# Computed mutations of a nanobody against a Pseudomonas cupin domain-containing protein

The target was a cupin domain-containing protein from unclassified Pseudomonas. Cupins are built around a small β-barrel, and the sequence used here may be one domain of the full protein.

Target sequence: MSNTIHFKRDEMVYSSYGGQPLNRAAICRLVGTDESQTMGAGIAYFDDISINWTVLYDELIVVLEGEFELVLGETTIAAKPGDVIWIPEKTPLAYSGKKAKVFYALYPVNWSN

The binder was a nanobody of 122 residues, numbered sequentially along the chain rather than by an antibody scheme.

Starting nanobody sequence: QVQLQESGGGLVQAGGSLRLSCAVSGSVSSIYVVGWYRQAPGKQREFVASIFSDGSTNYRDSVKGRFTISRDNAKNTVYLQMNSLKPEDTAVYYCNALDYRSQPLTGDDGYWGQGTQVTVSS

Predicted starting complex, target first:
């Protein structure tokens, strides 16, 4: 049984990820296995970087700021604030962007199990 | 399965040097980046430096020019040479390794060592 949580923008704390310094790739994980049995969610930031991954979950991304890019083989999706991207599990991709901040949601939250 | 063991921490005077080692064992061929992080009491763990399988490196701005990350592939060991140490470098230093299953959107995933204490006295 989880409670409703208000994540205030000015109280969010970001950490580096992907072996990158904080100003290149940062994440604020909001909803994980401590909060949810189903969905996970957070905010990610990418600047002048390309991070290869094959998602192990279904993912929705909403672009909040900057220019987000999603590389899918030979195709690149360029997305602006307000755009939404659906990514089904097992999609090989690269996350990229220029000062891009995105909200992500994913299912299942325990994908690493 | 990947195991990481840090060593080389200790007490050193300001201006001094230390070299940290991170011995990586197990399924090491799948590792694409090894990094050093540090955590001072009451603070968040922070990125220090990383070295990728292609040899490229990244550094936190406050340590550039003072710290050097390097790798000995024969020993599967990553080093952090720390020069010109300052009291603000005092922290527990952790080694982290990411493999192909490490999710980029979960910045603390992968394999972690137990940490080694670095104390820089003024």
């Amino acid at each position: 049984m989880s409670n409703t949580i208000h994540f205030k923008r000015d109280e969010m704390v970001y950490s580096s990820y992907g072996g990158q310094p904080l100003n290149r790739a940062a994440i604020c994980r909001l909803v994980g296995t401590d909060e949810s049995q189903t969905m996970g969610a957070g905010i990610a930031y990418f600047d002048d970087i390309s991070i290869n991954w094959t998602v192990l979950y279904d993912e929705l991304i909403v672009v909040l700021e900057g220019e987000f890019e999603l590389v899918l083989g030979e195709t690149t999706i360029a997305a602006k604030p307000g755009d939404v991207i659906w990514i089904p599990e097992k999609t090989p991709l690269a996350y990229s962007g220029k000062k891009a901040k995105v909200f992500y949601a994913l299912y299942p939250v325990n994908w690493s199990n | 399965q990947v195991q990481l063991q840090e060593s080389g921490g200790g007490l050193v005077q300001a201006g001094g040097s230390l070299r940290l080692s991170c011995a990586v064992s197990g399924s090491v061929s799948s590792i694409y980046v090894v990094g050093w992080y540090r955590q001072a009491p009451g603070k968040q763990r922070e990125f220090v430096a990383s070295i990728f399988s292609d040899g490229s490196t990244n550094y936190r701005d406050s340590v550039k020019g003072r710290f050097t990350i390097s790798r000995d592939n024969a020993k599967n060991t990553v080093y952090l040479q720390m020069n010109s140490l300052k009291p603000e470098d005092t922290a527990v230093y952790y080694c982290n390794a990411l493999d192909y299953r490490s999710q980029p959107l979960t910045g603390d995933d992968g394999y972690w060592g137990q940490g080694t204490q670095v104390t820089v006295s003024s």

The site on the target had two parts. One was a glycine-rich loop, running from V13 to P21, with little side chain to grip. The other was a more aromatic surface that included W53, Y95, Y104 and W111, with I51 among them. In the starting design, the binder's framework and CDR2 (Q44, F47, S50, F52, N58) lay over the loop, as did V33 of CDR1 and L98 of CDR3. The rest of the CDR3 contacts, from Q103 to T106, were mostly with the aromatic surface.

All structures and outcomes below were computed with a structure prediction model, not measured, and may not reflect real binding. Each design was compared with the baseline, meaning the best design up to that point.

## 1. N58F and P104I

N58F and P104I together rendered the binder less potent at binding the target, by prediction, and the baseline stayed as it was. In the baseline, N58 in CDR2 rested against the target's P21, and P104 in CDR3 sat among the target's Y17, I51 and W53. The model could not place the variant reliably, so its new contacts are unknown. Both replacements were bulkier, and crowding at one or both positions is a possible reason.

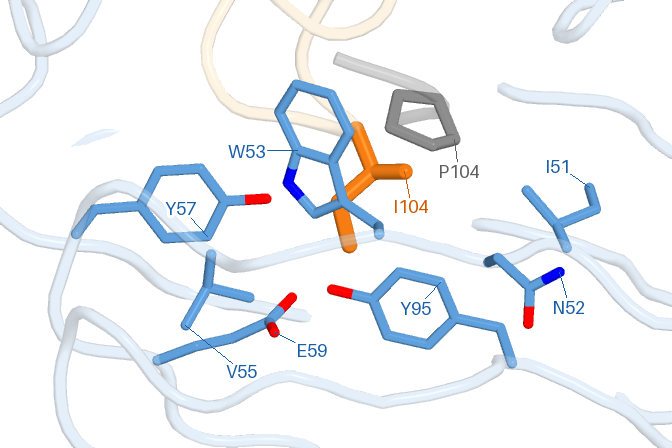
Close-up of P104I laid onto the earlier design's pose, near the target's I51, W53 and Y57, with the old side chain in gray, the new one in orange and the target's residues in blue. Here and below, any dashes link polar atoms that lie close in one sampled model; a bond that most other predictions lack is treated as absent in the text.

## 2. F52I

The F52I variant of this binder was predicted to be a weaker binder than the baseline, which was kept. F52, in CDR2, lay against the target's G19 and Q20. No dependable pose was obtained with isoleucine, so what replaced those contacts cannot be said. The change removed an aromatic ring, and the flat face of phenylalanine may suit a glycine surface better than a branched aliphatic chain does.

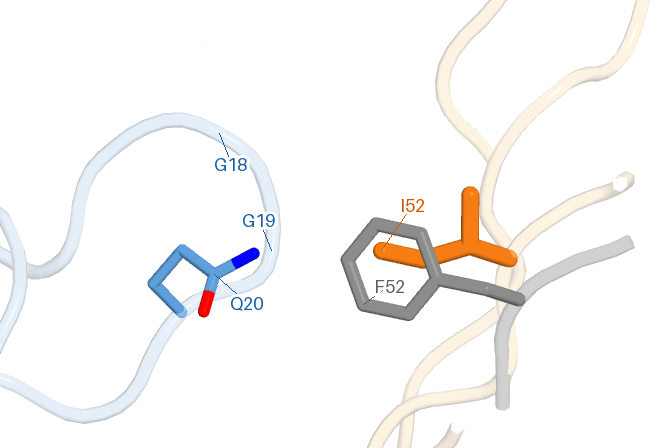
Close-up of F52I, with the target's G18, G19 and Q20.

## 3. S50K

Flag on S50K: a large predicted affinity loss. The baseline did not change. S50, in CDR2, was a small residue in close contact with the target's G19, and its side chain hydrogen-bonded to the backbone there. With lysine, the model settled on no trustworthy arrangement. A long, charged side chain probably had too little room where a serine had fitted closely against the loop.

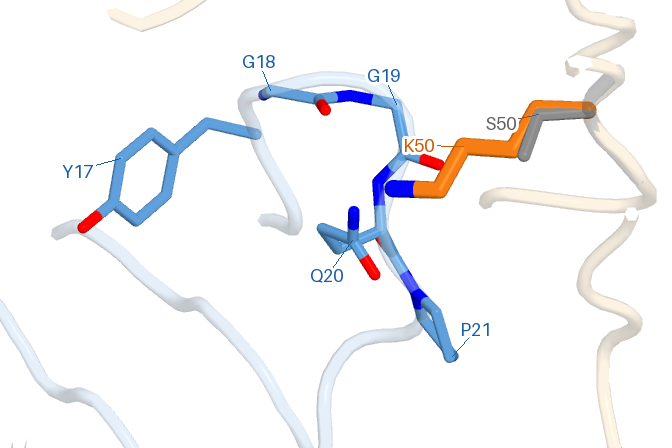
Close-up of S50K laid onto the earlier design's pose, with the target's Y17, G18, G19, Q20 and P21.

## 4. R101W and S102D

R101W and S102D together rendered the binder far less potent at binding the target, according to the model, and the baseline was retained. Neither original CDR3 residue did much at the interface: R101 only grazed the target's W111, and S102 had no lasting contact. The variant's pose was too uncertain to read. The old contacts therefore do not explain so large a loss, and the pair was not separated.

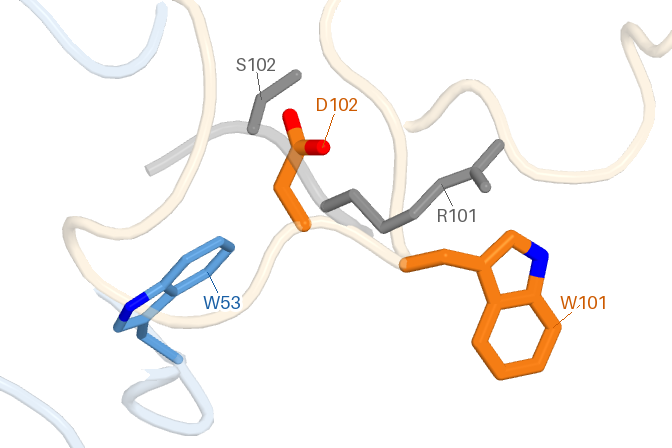
Close-up of R101W and S102D laid onto the earlier design's pose, with the target's W53.

## 5. P104A

The P104A variant of this binder was predicted to be a stronger binder than the baseline, and it became the new baseline. P104 had packed on the target's Y17, I51 and W53. A104 packed instead on W53, Y57 and W111, a wholly aromatic set. Next to it, the backbone of Q103 gained a hydrogen bond to the target's Y17, while S50 lost its packing on G19. The small alanine side chain may simply have fitted better between large aromatic residues.

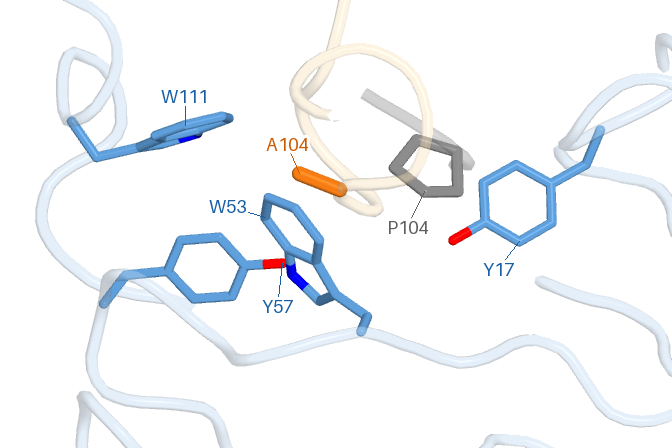
Close-up of P104A with the old binder laid onto the new pose, showing the target's Y17, W53, Y57 and W111.

## 6. N58Y and A104V

Flag on N58Y with A104V: a large predicted affinity loss. The baseline, now carrying A104, was kept. N58 still rested on the target's P21, and A104 sat among W53, Y57 and W111. The model gave no reliable placement for either new side chain. Both were larger than the residues they replaced, so crowding is again a reasonable inference, though the result cannot be assigned to one position.

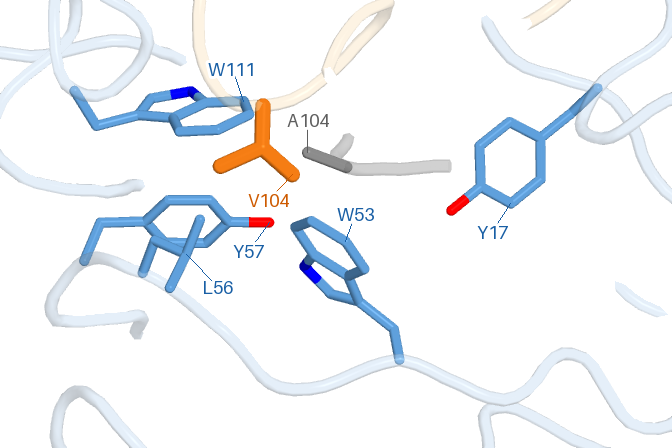
Close-up of A104V laid onto the earlier design's pose, with the target's Y17, W53, L56, Y57 and W111.

## 7. Y59D and L105P

Y59D and L105P together rendered the binder less potent at binding the target, by prediction, and the baseline was unchanged. Y59, in CDR2, had only brushed the target's P21, and D59 did the same. L105, in CDR3, had packed on the target's Y17, I27, Y95 and Y104, with backbone hydrogen bonds to R29 and Y104. P105 touched only I27, Y104 and L106, without those hydrogen bonds, and R101 lost its packing on W111. Proline lacks a backbone N–H, which may have contributed.

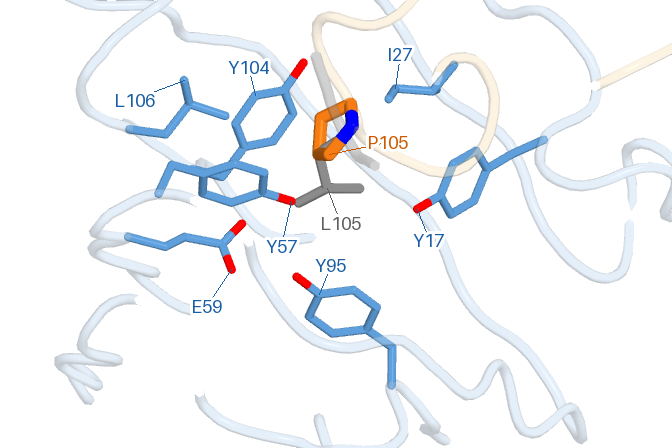
Close-up of L105P, with the target's Y17, I27, Y95, Y104 and L106.

## 8. L105V

The L105V variant of this binder was predicted to be a weaker binder than the baseline, which stayed in place. This mutation was made alone. Where L105 had reached Y17, I27, Y95 and Y104 on the target, V105 packed only on R29, and the binder as a whole took up a different pose. Valine is shorter than leucine, and it probably filled this part of the site too poorly to hold the original arrangement.

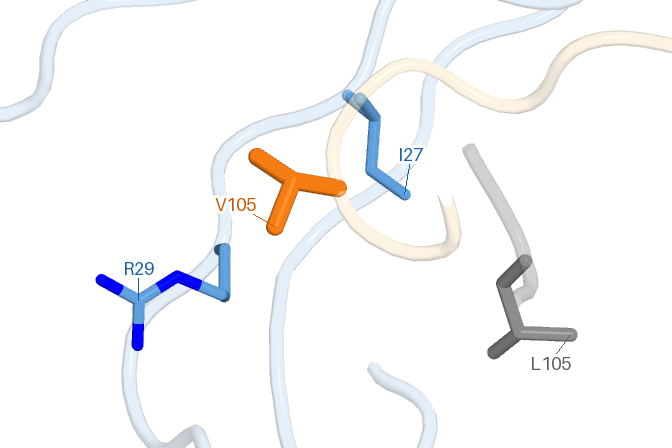
Close-up of L105V with the old binder laid onto the new pose, showing the target's I27 and R29.

## 9. F52Q and L105V

Flag on F52Q with L105V: a large predicted affinity loss. The baseline was kept. F52 was packing on the target's G19, and L105 held the contacts described above. This time no pose could be trusted. L105V alone had given a smaller predicted loss, so F52Q probably added to the harm, perhaps because a polar amide replaced an aromatic ring against the glycine loop.

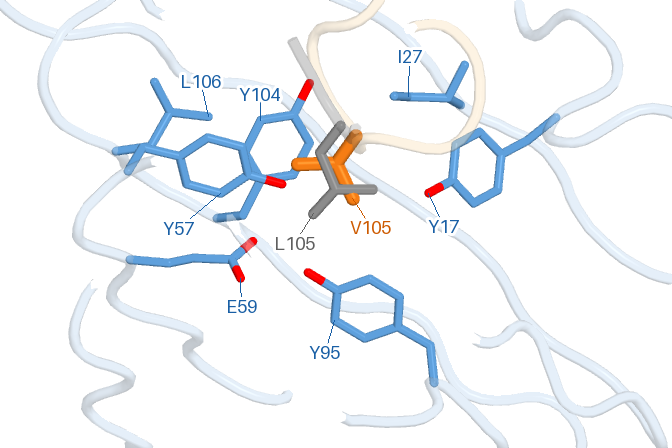
Close-up of L105V, with the target's Y17, I27, Y95, Y104 and L106.

## 10. L98Q and G107K

L98Q and G107K together rendered the binder far less potent at binding the target, in the model's estimate, and the baseline stood. L98 had packed on the target's G18, and the backbone of G107 had hydrogen-bonded to the target's R29. The new contacts could not be resolved with any confidence. One plausible cause is charge, since K107 would bring a second positive group close to R29, but the share owed to L98Q is unknown.

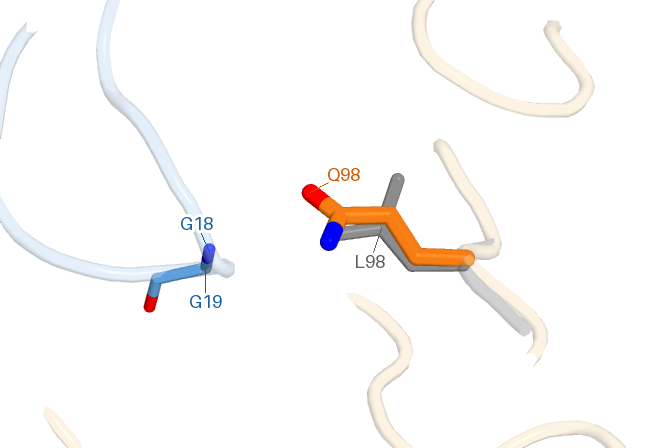
Close-up of L98Q laid onto the earlier design's pose, with the target's G18 and G19.

## 11. L105F

The L105F variant of this binder was predicted to be a stronger binder than the baseline, and it was carried forward. F105 kept the packing on the target's Y17, I27, Y95 and Y104 and added A44, F46 and E59. Its backbone hydrogen-bonded to R29 and Y57. Elsewhere, the side chain of Q103 gained a hydrogen bond to the backbone of N52, and T106 packed on V109. The larger aromatic side chain probably filled this mostly aromatic and aliphatic pocket more fully than leucine had.

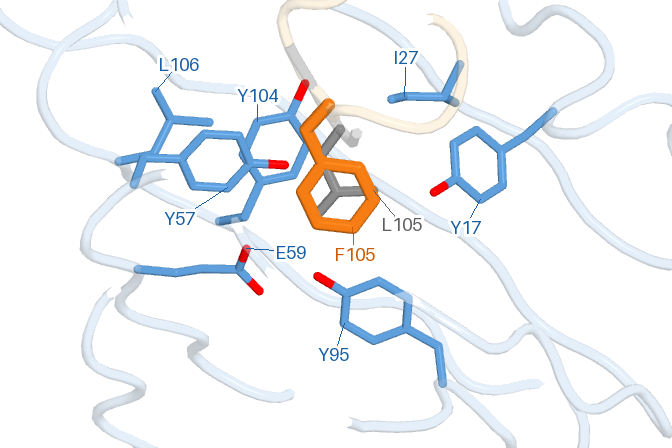
Close-up of L105F, with the target's Y17, I27, Y57, E59, Y95, Y104 and L106.

## 12. Y100H and Q103F

Flag on Y100H with Q103F: a predicted affinity gain. The pair joined the baseline. Y100 had packed on the target's W53. H100 kept that contact, added T54, and hydrogen-bonded through its side chain to the backbone of T54. Q103 gave up its side-chain hydrogen bond to N52, but F103 packed on G18, I51 and W53 and kept its backbone hydrogen bond to Y17. R101 gained L56. Some contacts were lost, including V33 on G19 and the backbone hydrogen bond from A104 to R29. A nonpolar ring beside I51 and W53 is a sensible match, though the two mutations were not tested apart.

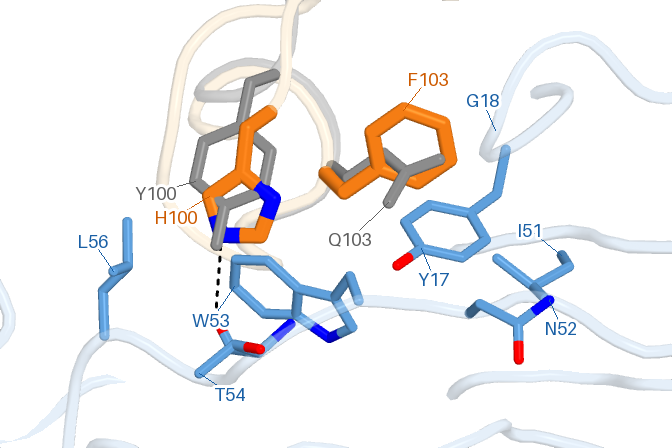
Close-up of Y100H and Q103F, with the target's Y17, G18, I51, W53, T54 and L56.

## 13. F103M and F105Y

F103M and F105Y together rendered the binder far less potent at binding the target, by prediction, and the baseline was unchanged. F103 had lain against the target's G18, I51 and W53, and F105 against Y17, I27, E59, Y95 and Y104. The variant's arrangement was too uncertain to describe. Tyrosine differs from phenylalanine only by a hydroxyl, which may have been unwelcome in the largely nonpolar pocket, but F103M could equally have been responsible.

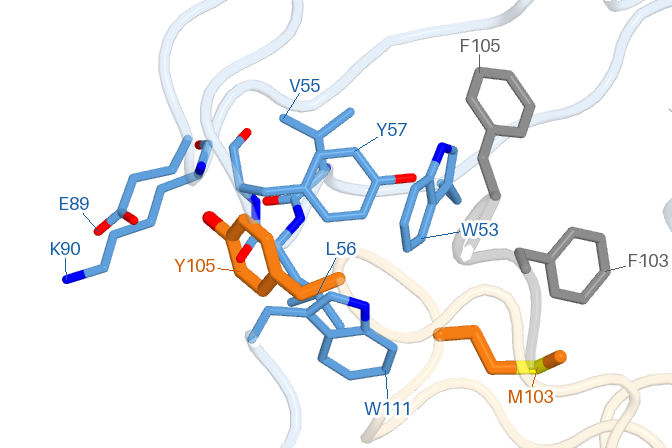
Close-up of F103M and F105Y laid onto the earlier design's pose, with the target's W53, L56, Y57 and W111 among the residues drawn.

## 14. F103Y and F105I

The variant of this binder with F103Y and F105I was predicted to be a far weaker binder than the baseline, which was retained. The pose changed. Y103 moved to the target's W111 and S112, away from G18, I51 and W53, and I105 made no lasting contact with the target at all. Losing the aromatic ring at 105 may have released the loop, although F103Y was present too and the effects cannot be divided.

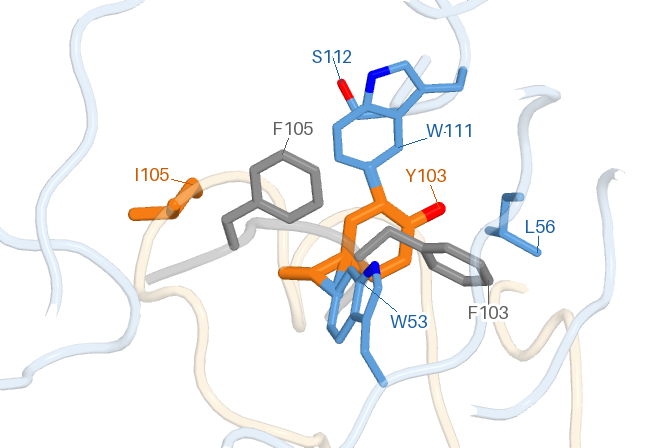
Close-up of F103Y and F105I with the old binder laid onto the new pose, showing the target's W53, L56, W111 and S112.

## 15. Y59S and F105W

Flag on Y59S with F105W: a large predicted affinity loss. The baseline remained. S59 brushed the target's P21 much as Y59 had. W105 kept every contact of F105 and gained more: packing on A44 and F46, a side-chain hydrogen bond to Y17 and a backbone one to Y104. Elsewhere, F47 lost G19, H100 lost its hydrogen bond to T54, and R101 lost L56. Tryptophan's extra size may have disturbed these neighbors, but the contacts alone do not account for so large a drop.

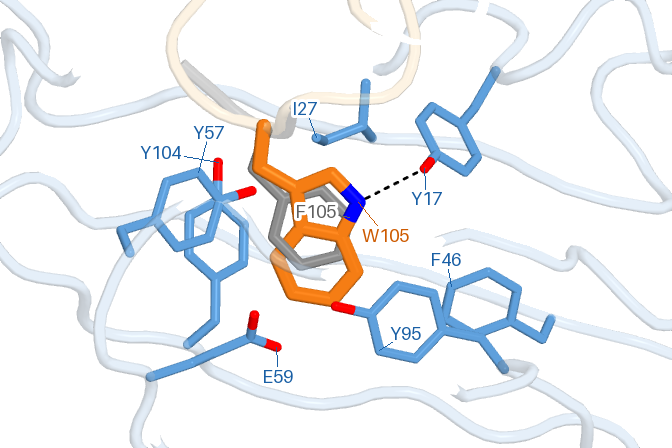
Close-up of F105W, with the target's Y17, I27, F46, Y57, E59, Y95 and Y104.

## 16. N58S and D109N

N58S and D109N together rendered the binder far less potent at binding the target, according to the model, and the baseline was kept. The binder shifted to a different pose. S58 packed on the target's P92 instead of P21, and N109 lay loosely near I51, N52 and W53, whereas D109 had been close to R29. Asparagine lacks the negative charge that favors a neighboring arginine, which is one possible reason for the shift.

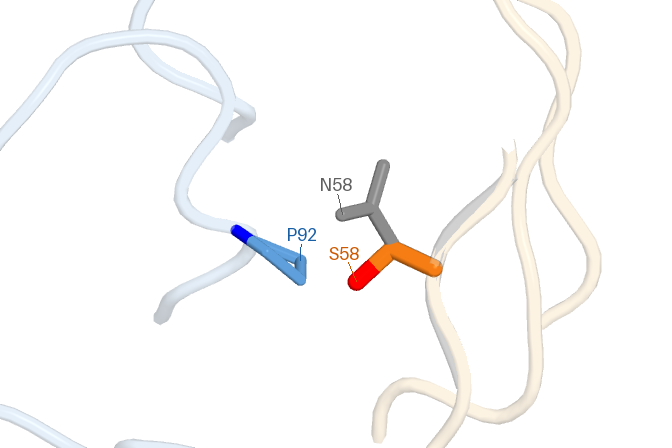
Close-up of N58S with the old binder laid onto the new pose, showing the target's P92.

## 17. N58V and T106Y

The variant of this binder with N58V and T106Y was predicted to be a stronger binder than the baseline, and it replaced it. V58 stayed on the target's P21. T106 had packed on the target's L106 and V109 and hydrogen-bonded to W111. Y106 packed on R29, G32, T33 and V109, its side chain hydrogen-bonded to T33, and its backbone bonded to W111. The backbones of A104 and F105 also gained hydrogen bonds, to R29 and Y104. Tyrosine's greater reach and its hydroxyl probably helped, but N58V was not tested alone.

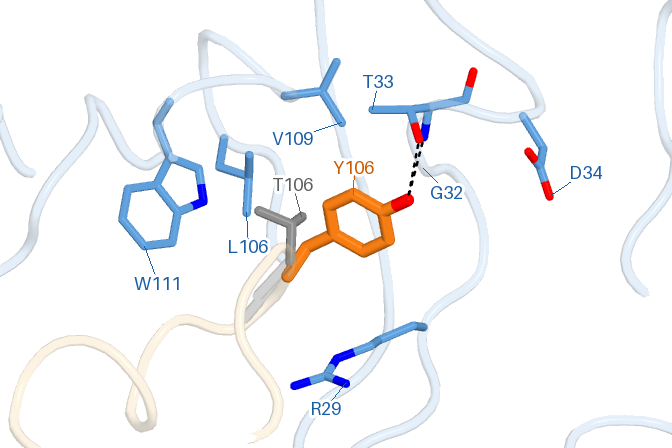
Close-up of T106Y, with the target's R29, G32, T33, L106, V109 and W111.

## 18. V58L and D109P

Flag on V58L with D109P: a large predicted affinity loss. The baseline was not replaced. V58 had packed on the target's P21, and in this baseline D109 formed a salt bridge with the target's R29. The model offered no dependable pose for the variant. Proline has no charge, so it could not have kept that salt bridge, a likely though unproven part of the loss. The contribution of V58L is unknown.

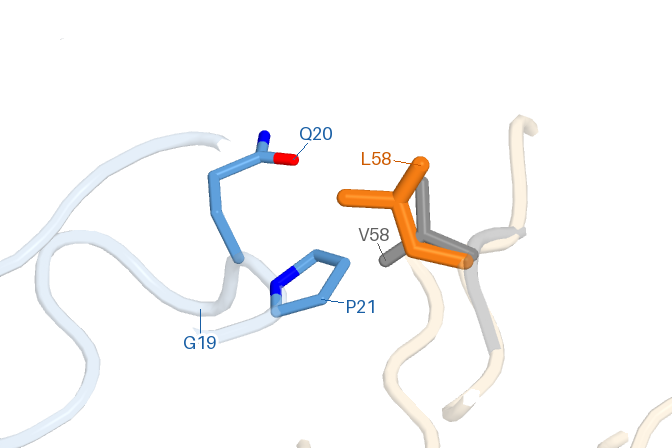
Close-up of V58L laid onto the earlier design's pose, with the target's G19, Q20 and P21.

## Final design

The best design overall was the one from section 17. It carried N58V, Y100H, Q103F, P104A, L105F and T106Y, and was predicted to bind far better than the starting nanobody.

Final nanobody sequence: QVQLQESGGGLVQAGGSLRLSCAVSGSVSSIYVVGWYRQAPGKQREFVASIFSDGSTVYRDSVKGRFTISRDNAKNTVYLQMNSLKPEDTAVYYCNALDHRSFAFYGDDGYWGQGTQVTVSS

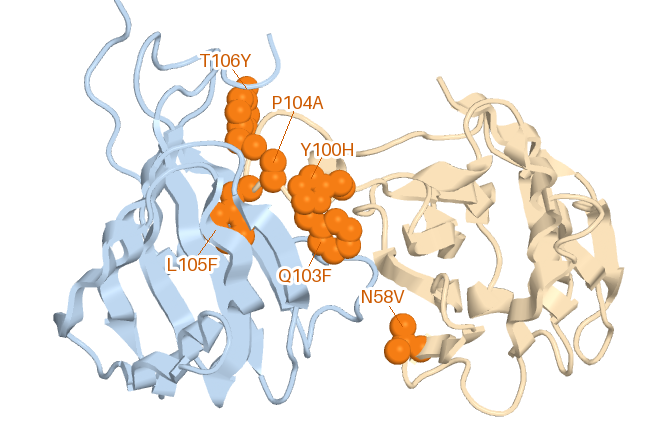
The whole final complex, with the target in pale blue, the binder in pale orange and the side chains that differ from the start as orange spheres.

## What this target wants from a binder

The predictions favored a CDR3 that fills the aromatic surface while CDR2 lies close over the glycine-rich loop. Position 105 carried the most packing and favored phenylalanine. Leucine was weaker and valine, tested alone, weaker still. Proline, tyrosine, isoleucine and tryptophan all appeared in losing designs, but always with a second mutation. Position 104 favored alanine, and the bulkier isoleucine and valine lost, each alongside a change at 58.

Phenylalanine at 103, beside I51 and W53, and histidine at 100, bonded to T54, arrived together, so their separate value is unsettled. Tyrosine at 106, reaching T33, shares its credit with valine at 58. At 58, phenylalanine, tyrosine, serine and leucine were all in losing pairs, which hints at a narrow size preference against P21.

Over the loop, the predictions favored a small serine at 50 and an aromatic phenylalanine at 52, and lysine at 50 was especially costly. An acidic residue at 109 appears useful opposite R29, since both of its replacements lost, though never alone. Leucine at 98 and glycine at 107 are best left alone until tested separately, as are R101 and S102. What the predictions advise against is extra bulk at 104, a long charged chain at 50, and a short or non-aromatic residue at 105.